How does a small helical protein grip a surface that mixes greasy side chains with acidic ones? Nonpolar groups need covering, while charged groups that lose their water usually need new partners. The target posing this problem is a nucleotidyltransferase domain-containing protein from an Omnitrophica bacterium, and the binder is a 91-residue minibinder.

Target: MVKTKPQLRAIVKRLVAQLEEKSIFVQKLILFGSYVTGKAEEYSDMDIAVISDSFRGKGILKRQELLGEALYSLGEPIEALGYTVSEYRNIKPASFLSEIISSGKVIYSKN

Starting binder: DEVEKFVLKALKIIAKGKAEAKGEEIEIDEKDPKAKRLIRALKKLGKKNGPEQKEVASKAFEKLVEMAKKFGRRMSLNVMIQIVEEVFNQQ

This is the structural model for those sequences.
Amino acid sequence: MVKTKPQLRAIVKRLVAQLEEKSIFVQKLILFGSYVTGKAEEYSDMDIAVISDSFRGKGILKRQELLGEALYSLGEPIEALGYTVSEYRNIKPASFLSEIISSGKVIYSKN
Amino acid sequence: DEVEKFVLKALKIIAKGKAEAKGEEIEIDEKDPKAKRLIRALKKLGKKNGPEQKEVASKAFEKLVEMAKKFGRRMSLNVMIQIVEEVFNQQ
């Protein structure tokens, strides 16, 4: 059940709309994990990093609550993480985000 | 190896919490690529803490247990990596 490029584009459009409806204004979406490495299996989650300043000042628990609310009605098996624009621009060496950026694929970028 | 023991212990607690929330029996596969990613990330960070590694690992474990109680079935390996990374970066 690996997504085609048109299916992925449609999912991205819906995901951005759902996030924005919940006041999460997306700067970038980065696809990573098995969907990028080509090792995705049936029922594999899509691993997506959401870059947004809407996470500023919010800890991991709160970011996951907001992401969960936005993803609830989407109907796609997405596992999302939230990072701020500052964290994205000031990447710490050997961090998880640095691995996500180096091995991942930007699938959405605001202007 | 302290980091690996901590990771496996945390994964077992989270798997048990997920199984209880769903009424299912779930075990962690130590060969899971996401578990390997978590172990690798923690080994990179753990070397920064040298002799204090046990204390930092204990704090990360306590934080993971706290979060697992709040997230239940939504606690993922990717989120665990973020949590442990946050704890290590504060030391």

All structures and binding effects here are computed estimates, untested by experiment. Every mutation is in the binder, and each mutant is built on and compared with the running best.

## Mutant 1

Problem: Binder Ala41 (helix 2) and Asn49 (a loop) make no steady target contact. Is changing alanine 41 to histidine and asparagine 49 to histidine predicted to be harmful or helpful?

Solution: Helpful; this becomes the running best. His41 lies against target Ser95 and Phe96 and hydrogen-bonds to the Phe96 backbone. His49 touches nothing steadily, so the longer, polar ring at 41 is the likelier contributor.

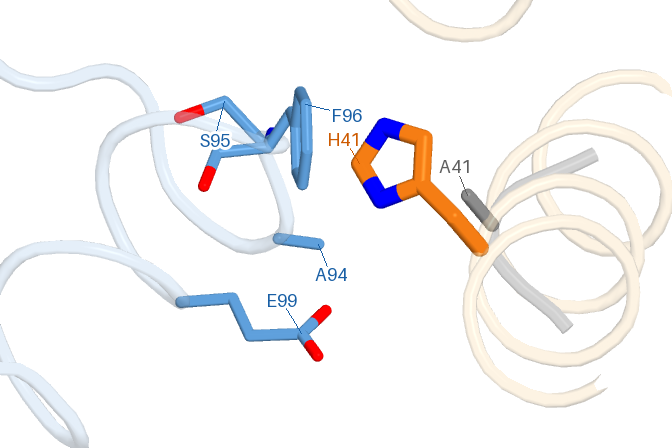
Alanine 41 to histidine near target Ser95 and Phe96, with the old side chain gray, the new orange and the target blue. Only one of the repeated predictions is pictured each time, with dashes for its possible hydrogen bonds; a bond that most other predictions lack is treated as absent in the text.

## Mutant 2

Problem: In helix 4, Glu85 touches target Ser95 and hydrogen-bonds to the Phe96 backbone, while Glu86 touches target Ile60. Which way does predicted binding move with glutamate 85 to asparagine and glutamate 86 to leucine?

Solution: Neither way, so the running best stands. Asn85 keeps the hydrogen bond, which apparently needs no charge. Leu86 adds target Tyr83 without evident benefit.

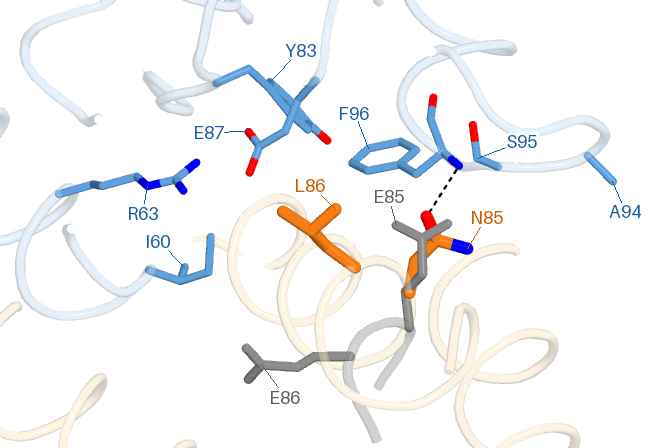
Glutamate 85 to asparagine and glutamate 86 to leucine, near target Ile60, Tyr83 and Phe96.

## Mutant 3

Problem: Phe71, in helix 3, covers target Ile60, Leu61 and Gln64; Glu85 bonds to the target backbone. With phenylalanine 71 to glutamine and glutamate 85 to alanine, is modeled binding tighter or looser?

Solution: Looser. Gln71 keeps only Leu61, and Ala85 just grazes target Phe96. Lost nonpolar cover, the lost hydrogen bond or both could be responsible.

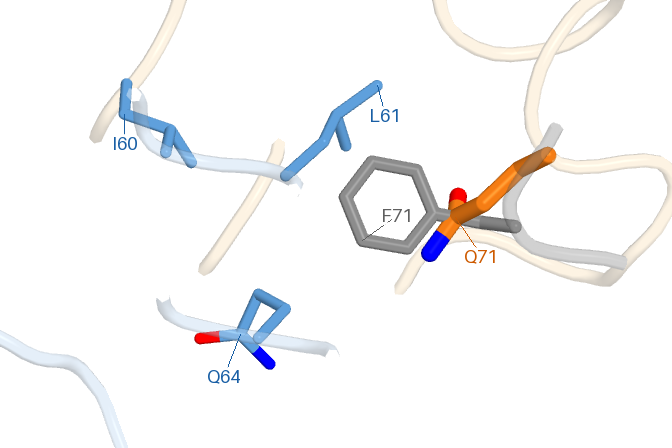
Phenylalanine 71 to glutamine, near target Ile60, Leu61 and Gln64.

## Mutant 4

Problem: His41 rests on target Ser95 and Phe96, and Val79 (helix 4) on target Gln64. Do histidine 41 to glutamine and valine 79 to alanine sacrifice predicted strength?

Solution: Yes. Gln41 still touches Phe96 and bonds to target Glu99, but loses Ser95 and the backbone bond. Ala79 still meets Gln64. Either replacement may fill its space less well.

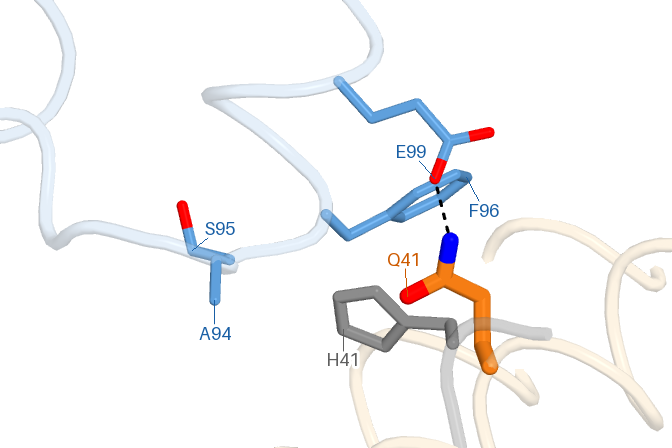
Histidine 41 to glutamine, near target Ser95, Phe96 and Glu99.

## Mutant 5

Problem: Arg37 (helix 2) pairs with target Asp47 and touches Phe96. Asn78 (helix 4) contacts target Phe32, Leu81 and Phe96 and hydrogen-bonds to Asp47 and Glu79. Are arginine 37 to lysine and asparagine 78 to glycine expected to harm or help?

Solution: Neither, and the running best stays. Lys37 loses steady contact and Gly78 only brushes Leu81 and Phe96. Perhaps the lost polar bonds barely repaid the cost of displacing water.

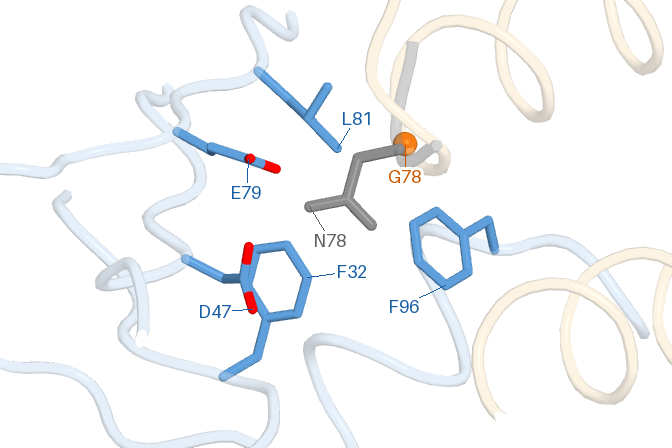
Asparagine 78 to glycine, near target Phe32, Asp47, Glu79, Leu81 and Phe96.

## Mutant 6

Problem: His41 bonds to the target's Phe96 backbone; Glu66 (helix 3) has no steady partner. In which direction do histidine 41 to lysine and glutamate 66 to lysine send predicted binding?

Solution: Downward. Neither lysine holds the target steadily, so losing the histidine's packing and bond is the likelier cause.

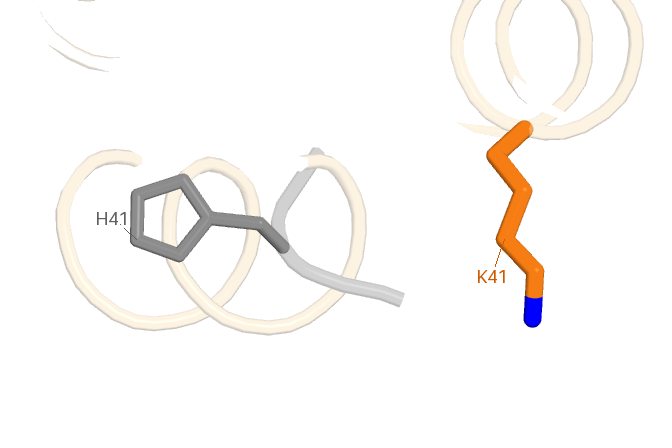
Histidine 41 to lysine, with the old binder laid onto the new pose and no target residue close enough to draw.

## Mutant 7

Problem: Gln82 (helix 4) touches target Ile60 and Leu81 and bonds to Tyr83; Glu85 bonds to the target's Phe96 backbone. Would glutamine 82 to histidine with glutamate 85 to lysine be expected to tighten or loosen binding?

Solution: Loosen it. His82 keeps the Tyr83 bond but trades Ile60 and Leu81 for Phe96, while Lys85 disengages. The binder shifts and its Arg40 loses target Glu99, suggesting that these positions help seat it.

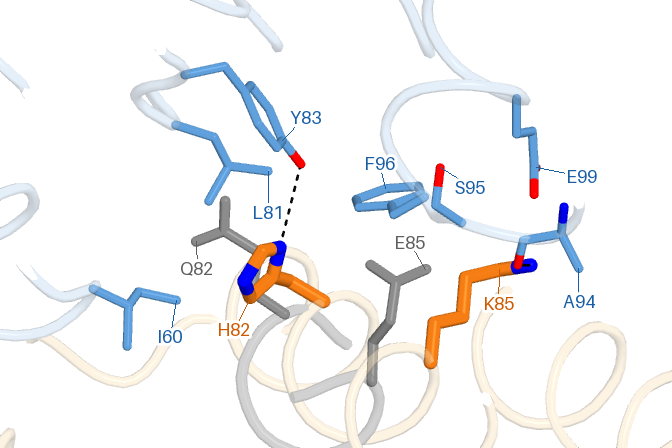
Glutamine 82 to histidine and glutamate 85 to lysine, near target Ile60, Leu81, Tyr83 and Phe96.

## Mutant 8

Problem: Asn78 bonds to target Asp47 and Glu79, and Glu85 to the target backbone. Do asparagine 78 to valine and glutamate 85 to asparagine cost predicted strength?

Solution: Yes, heavily; no reliable bound arrangement emerges. Asn85 is tolerated in mutant 2, so suspicion falls on Val78. Since glycine is also tolerated, branched, greasy bulk beside the acids may matter more than lost bonds.

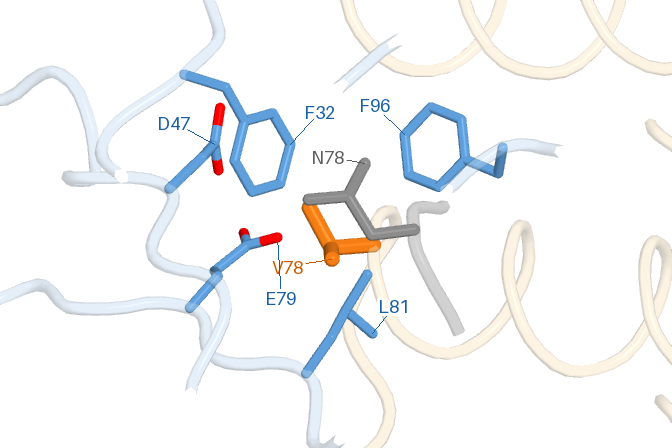
Asparagine 78 to valine, near target Phe32, Asp47 and Glu79.

## Mutant 9

Problem: Lys44 (helix 2) grazes target Ala94, and Glu86 touches target Ile60. Are lysine 44 to arginine and glutamate 86 to glycine modeled as harmful or helpful?

Solution: Roughly neutral, so neither is kept. Arg44 touches Ala94 and bonds to its backbone, while Gly86 loses contact. The effects may be small or may cancel.

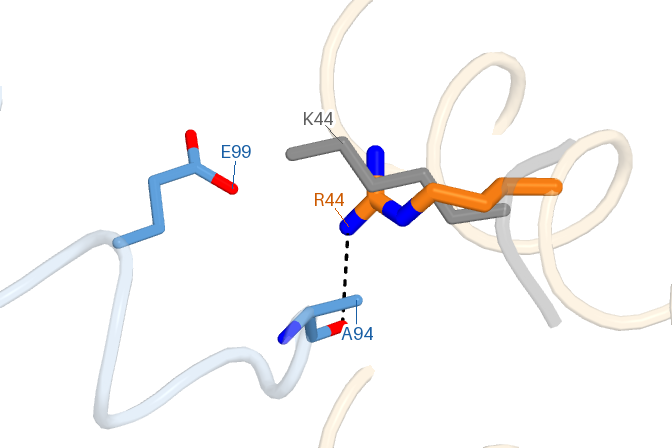
Lysine 44 to arginine, near target Ala94 and Glu99.

## Mutant 10

Problem: Arg37 meets target Asp47 and Phe96; Glu85 meets target Ser95 and the Phe96 backbone. Where does predicted binding go with arginine 37 to lysine and glutamate 85 to arginine?

Solution: Sharply downward, with no trustworthy placement on the target. Lys37 is tolerated in mutant 5, making Arg85 the main suspect: its side chain cannot accept a backbone hydrogen bond and may be too bulky.

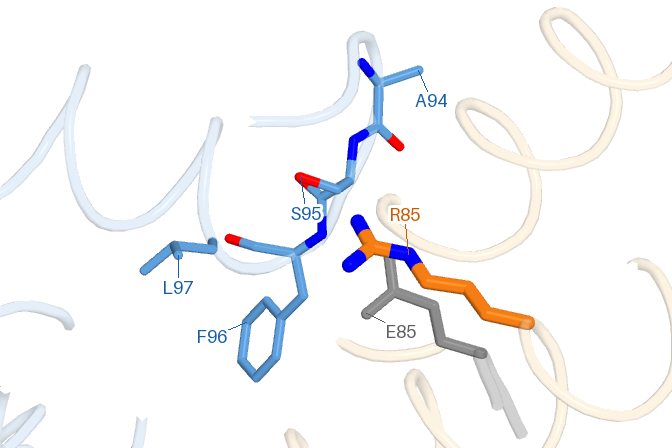
Glutamate 85 to arginine, with the mutant laid onto the earlier pose near target Ser95 and Phe96.

## Mutant 11

Problem: Leu64 (helix 3) has no steady target contact; Asn78 bonds to target Asp47 and Glu79. With leucine 64 to glutamate and asparagine 78 to aspartate, is modeled binding tighter or looser?

Solution: Much tighter, giving a new running best. Glu64 reaches target Leu61. Asp78 touches target Leu81 and Phe96 but sits near both acids, which should repel it. Binder Arg74 gains a salt bridge to target Asp45, and Lys44 bonds to the target's Ala94 backbone. These contacts do not clearly explain so large a gain, and neither mutation can be credited alone.

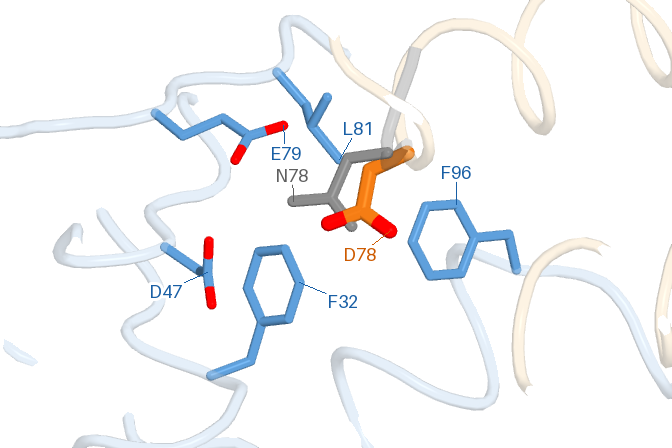
Asparagine 78 to aspartate, near target Asp47, Glu79, Leu81 and Phe96.

## Mutant 12

Problem: Arg40 (helix 2) pairs with target Glu99. Gln82 touches target Ile60, Leu81 and Tyr83 and bonds to the Gly82 backbone. Do arginine 40 to tyrosine and glutamine 82 to isoleucine give up predicted strength?

Solution: Yes, a great deal. Tyr40 hardly reaches Glu99. Ile82 lies against target Ile60, Leu81 and Phe96, but its side chain cannot hydrogen-bond. Greasy contact apparently fails to replace the polar links.

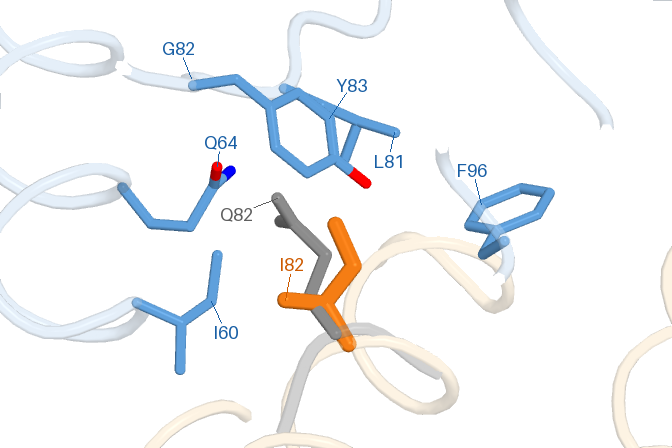
Glutamine 82 to isoleucine, near target Ile60, Leu81, Gly82 and Phe96.

## Mutant 13

Problem: Lys44 touches target Ala94 and bonds to its backbone; Met67 (helix 3) grazes target Leu61. Are lysine 44 to methionine and methionine 67 to glutamate predicted to harm or help?

Solution: They help, and become the running best. Both new residues only brush those partners, so any explanation is probably indirect. Helix 3 contacts rearrange: binder Ala68 and Phe71 meet Leu61, and Lys70 pairs with target Glu65, although Arg74 loses target Asp45.

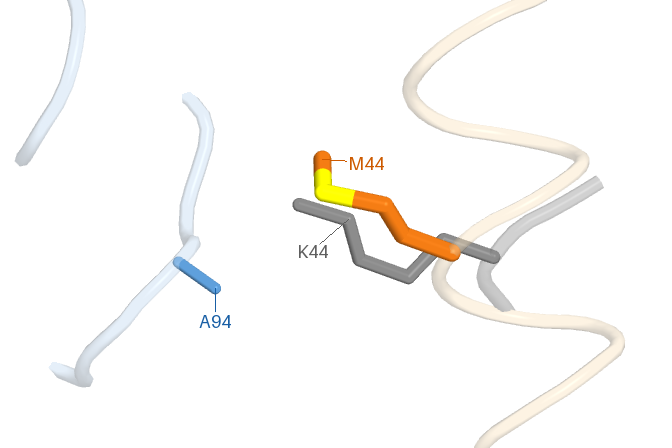
Lysine 44 to methionine, near target Ala94.

## Mutant 14

Problem: Arg37 now lies against target Phe96 and Glu99, and Glu86 against target Ile60. Which direction does predicted binding take with arginine 37 to glutamate and glutamate 86 to glycine?

Solution: Downward. Glu37 keeps Phe96 but brings negative charge near Glu99, while Gly86 scarcely touches Ile60. Gly86 is tolerated in mutant 9, so repulsion is the likelier cause.

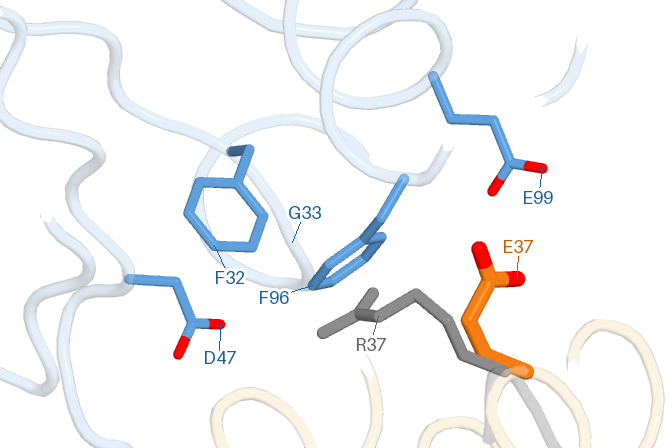
Arginine 37 to glutamate, near target Asp47, Phe96 and Glu99.

## Mutant 15

Problem: Glu64 grazes target Leu61; Gln82 sits among target Ile60, Leu81 and Tyr83, bonded to the Gly82 backbone. Do glutamate 64 to glutamine and glutamine 82 to glutamate tighten or loosen modeled binding?

Solution: Neither; the running best holds. Gln64 rests on Leu61. Glu82 keeps its neighbors, adds target Phe96 and bonds to Tyr83 instead. Shape and hydrogen bonding seem to matter more here than charge.

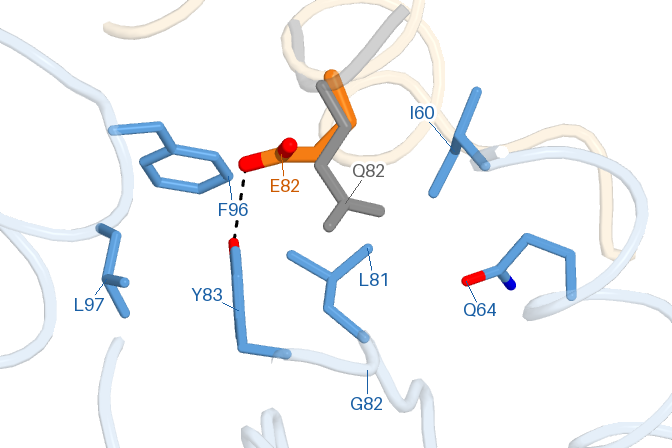
Glutamine 82 to glutamate, near target Ile60, Leu81, Tyr83 and Phe96.

## Mutant 16

Problem: Loop residue Arg74 brushes target Gln64 and Gly68; Glu85 lies against target Ser95 and Phe96, bonding to the latter's backbone. Do arginine 74 to glutamine and glutamate 85 to aspartate sacrifice expected strength?

Solution: Yes. Gln74 disengages, and Asp85 keeps the bond but loses the packing. The tolerated Asn85, equally short, keeps both, so length alone is an unlikely explanation.

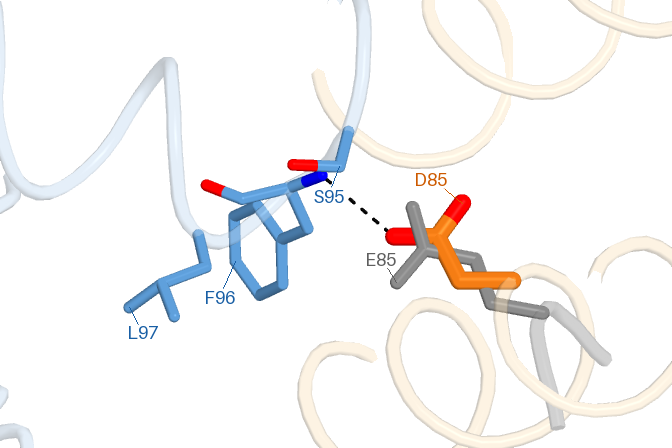
Glutamate 85 to aspartate, near target Ser95 and Phe96.

## Mutant 17

Problem: Glu67 grazes target Leu61, and Ile81 (helix 4) rests on target Phe96. Are glutamate 67 to aspartate and isoleucine 81 to phenylalanine predicted to be harmful or helpful?

Solution: Harmful. Both keep their partners, but binder Lys70 loses target Glu65. The ring may fit poorly or aspartate may unsettle helix 3; the contacts do not settle which.

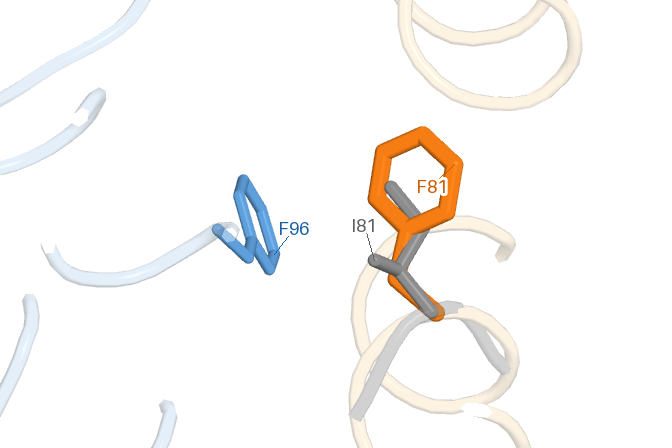
Isoleucine 81 to phenylalanine, near target Phe96.

## What this target wants

The best design is mutant 13, predicted to bind far better than the start. It carries His41, Met44, His49, Glu64, Glu67 and Asp78.

Final binder: DEVEKFVLKALKIIAKGKAEAKGEEIEIDEKDPKAKRLIRHLKMLGKKHGPEQKEVASKAFEKEVEEAKKFGRRMSLDVMIQIVEEVFNQQ

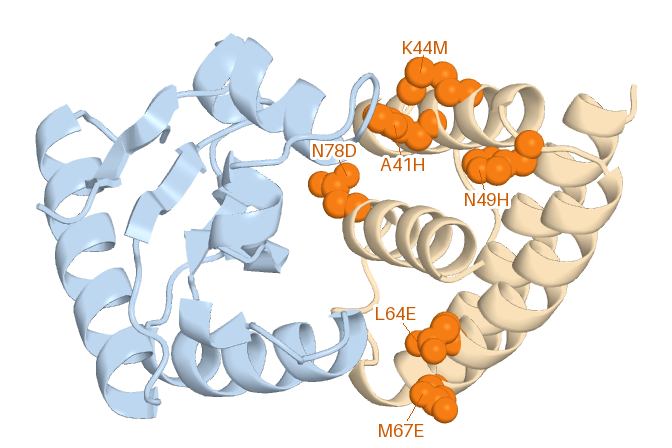
The final complex, with the target pale blue, the binder pale orange and changed side chains as orange spheres.

The predictions favor surrounding target Phe96 with binder His41, Ile81 and Glu85, and covering target Ile60, Leu61 and Gln64 with nonpolar Phe71, Val79 and Ile83. They favor glutamine or glutamate at binder position 82, and an acceptor that also packs at 85. Positive binder residues meet the target's acids: Lys34 with Asp47 and Glu79, Arg40 with Glu99, and Lys70 with Glu65. Position 78 appears to suit small or polar side chains, including aspartate despite its acidic neighbors.

Because the mutations come in pairs, individual blame is an inference. The predictions nonetheless argue against valine at binder position 78, lysine or arginine at 85, glutamate at 37, replacing His41, and trading the polar links at 40 and 82 for greasy contact.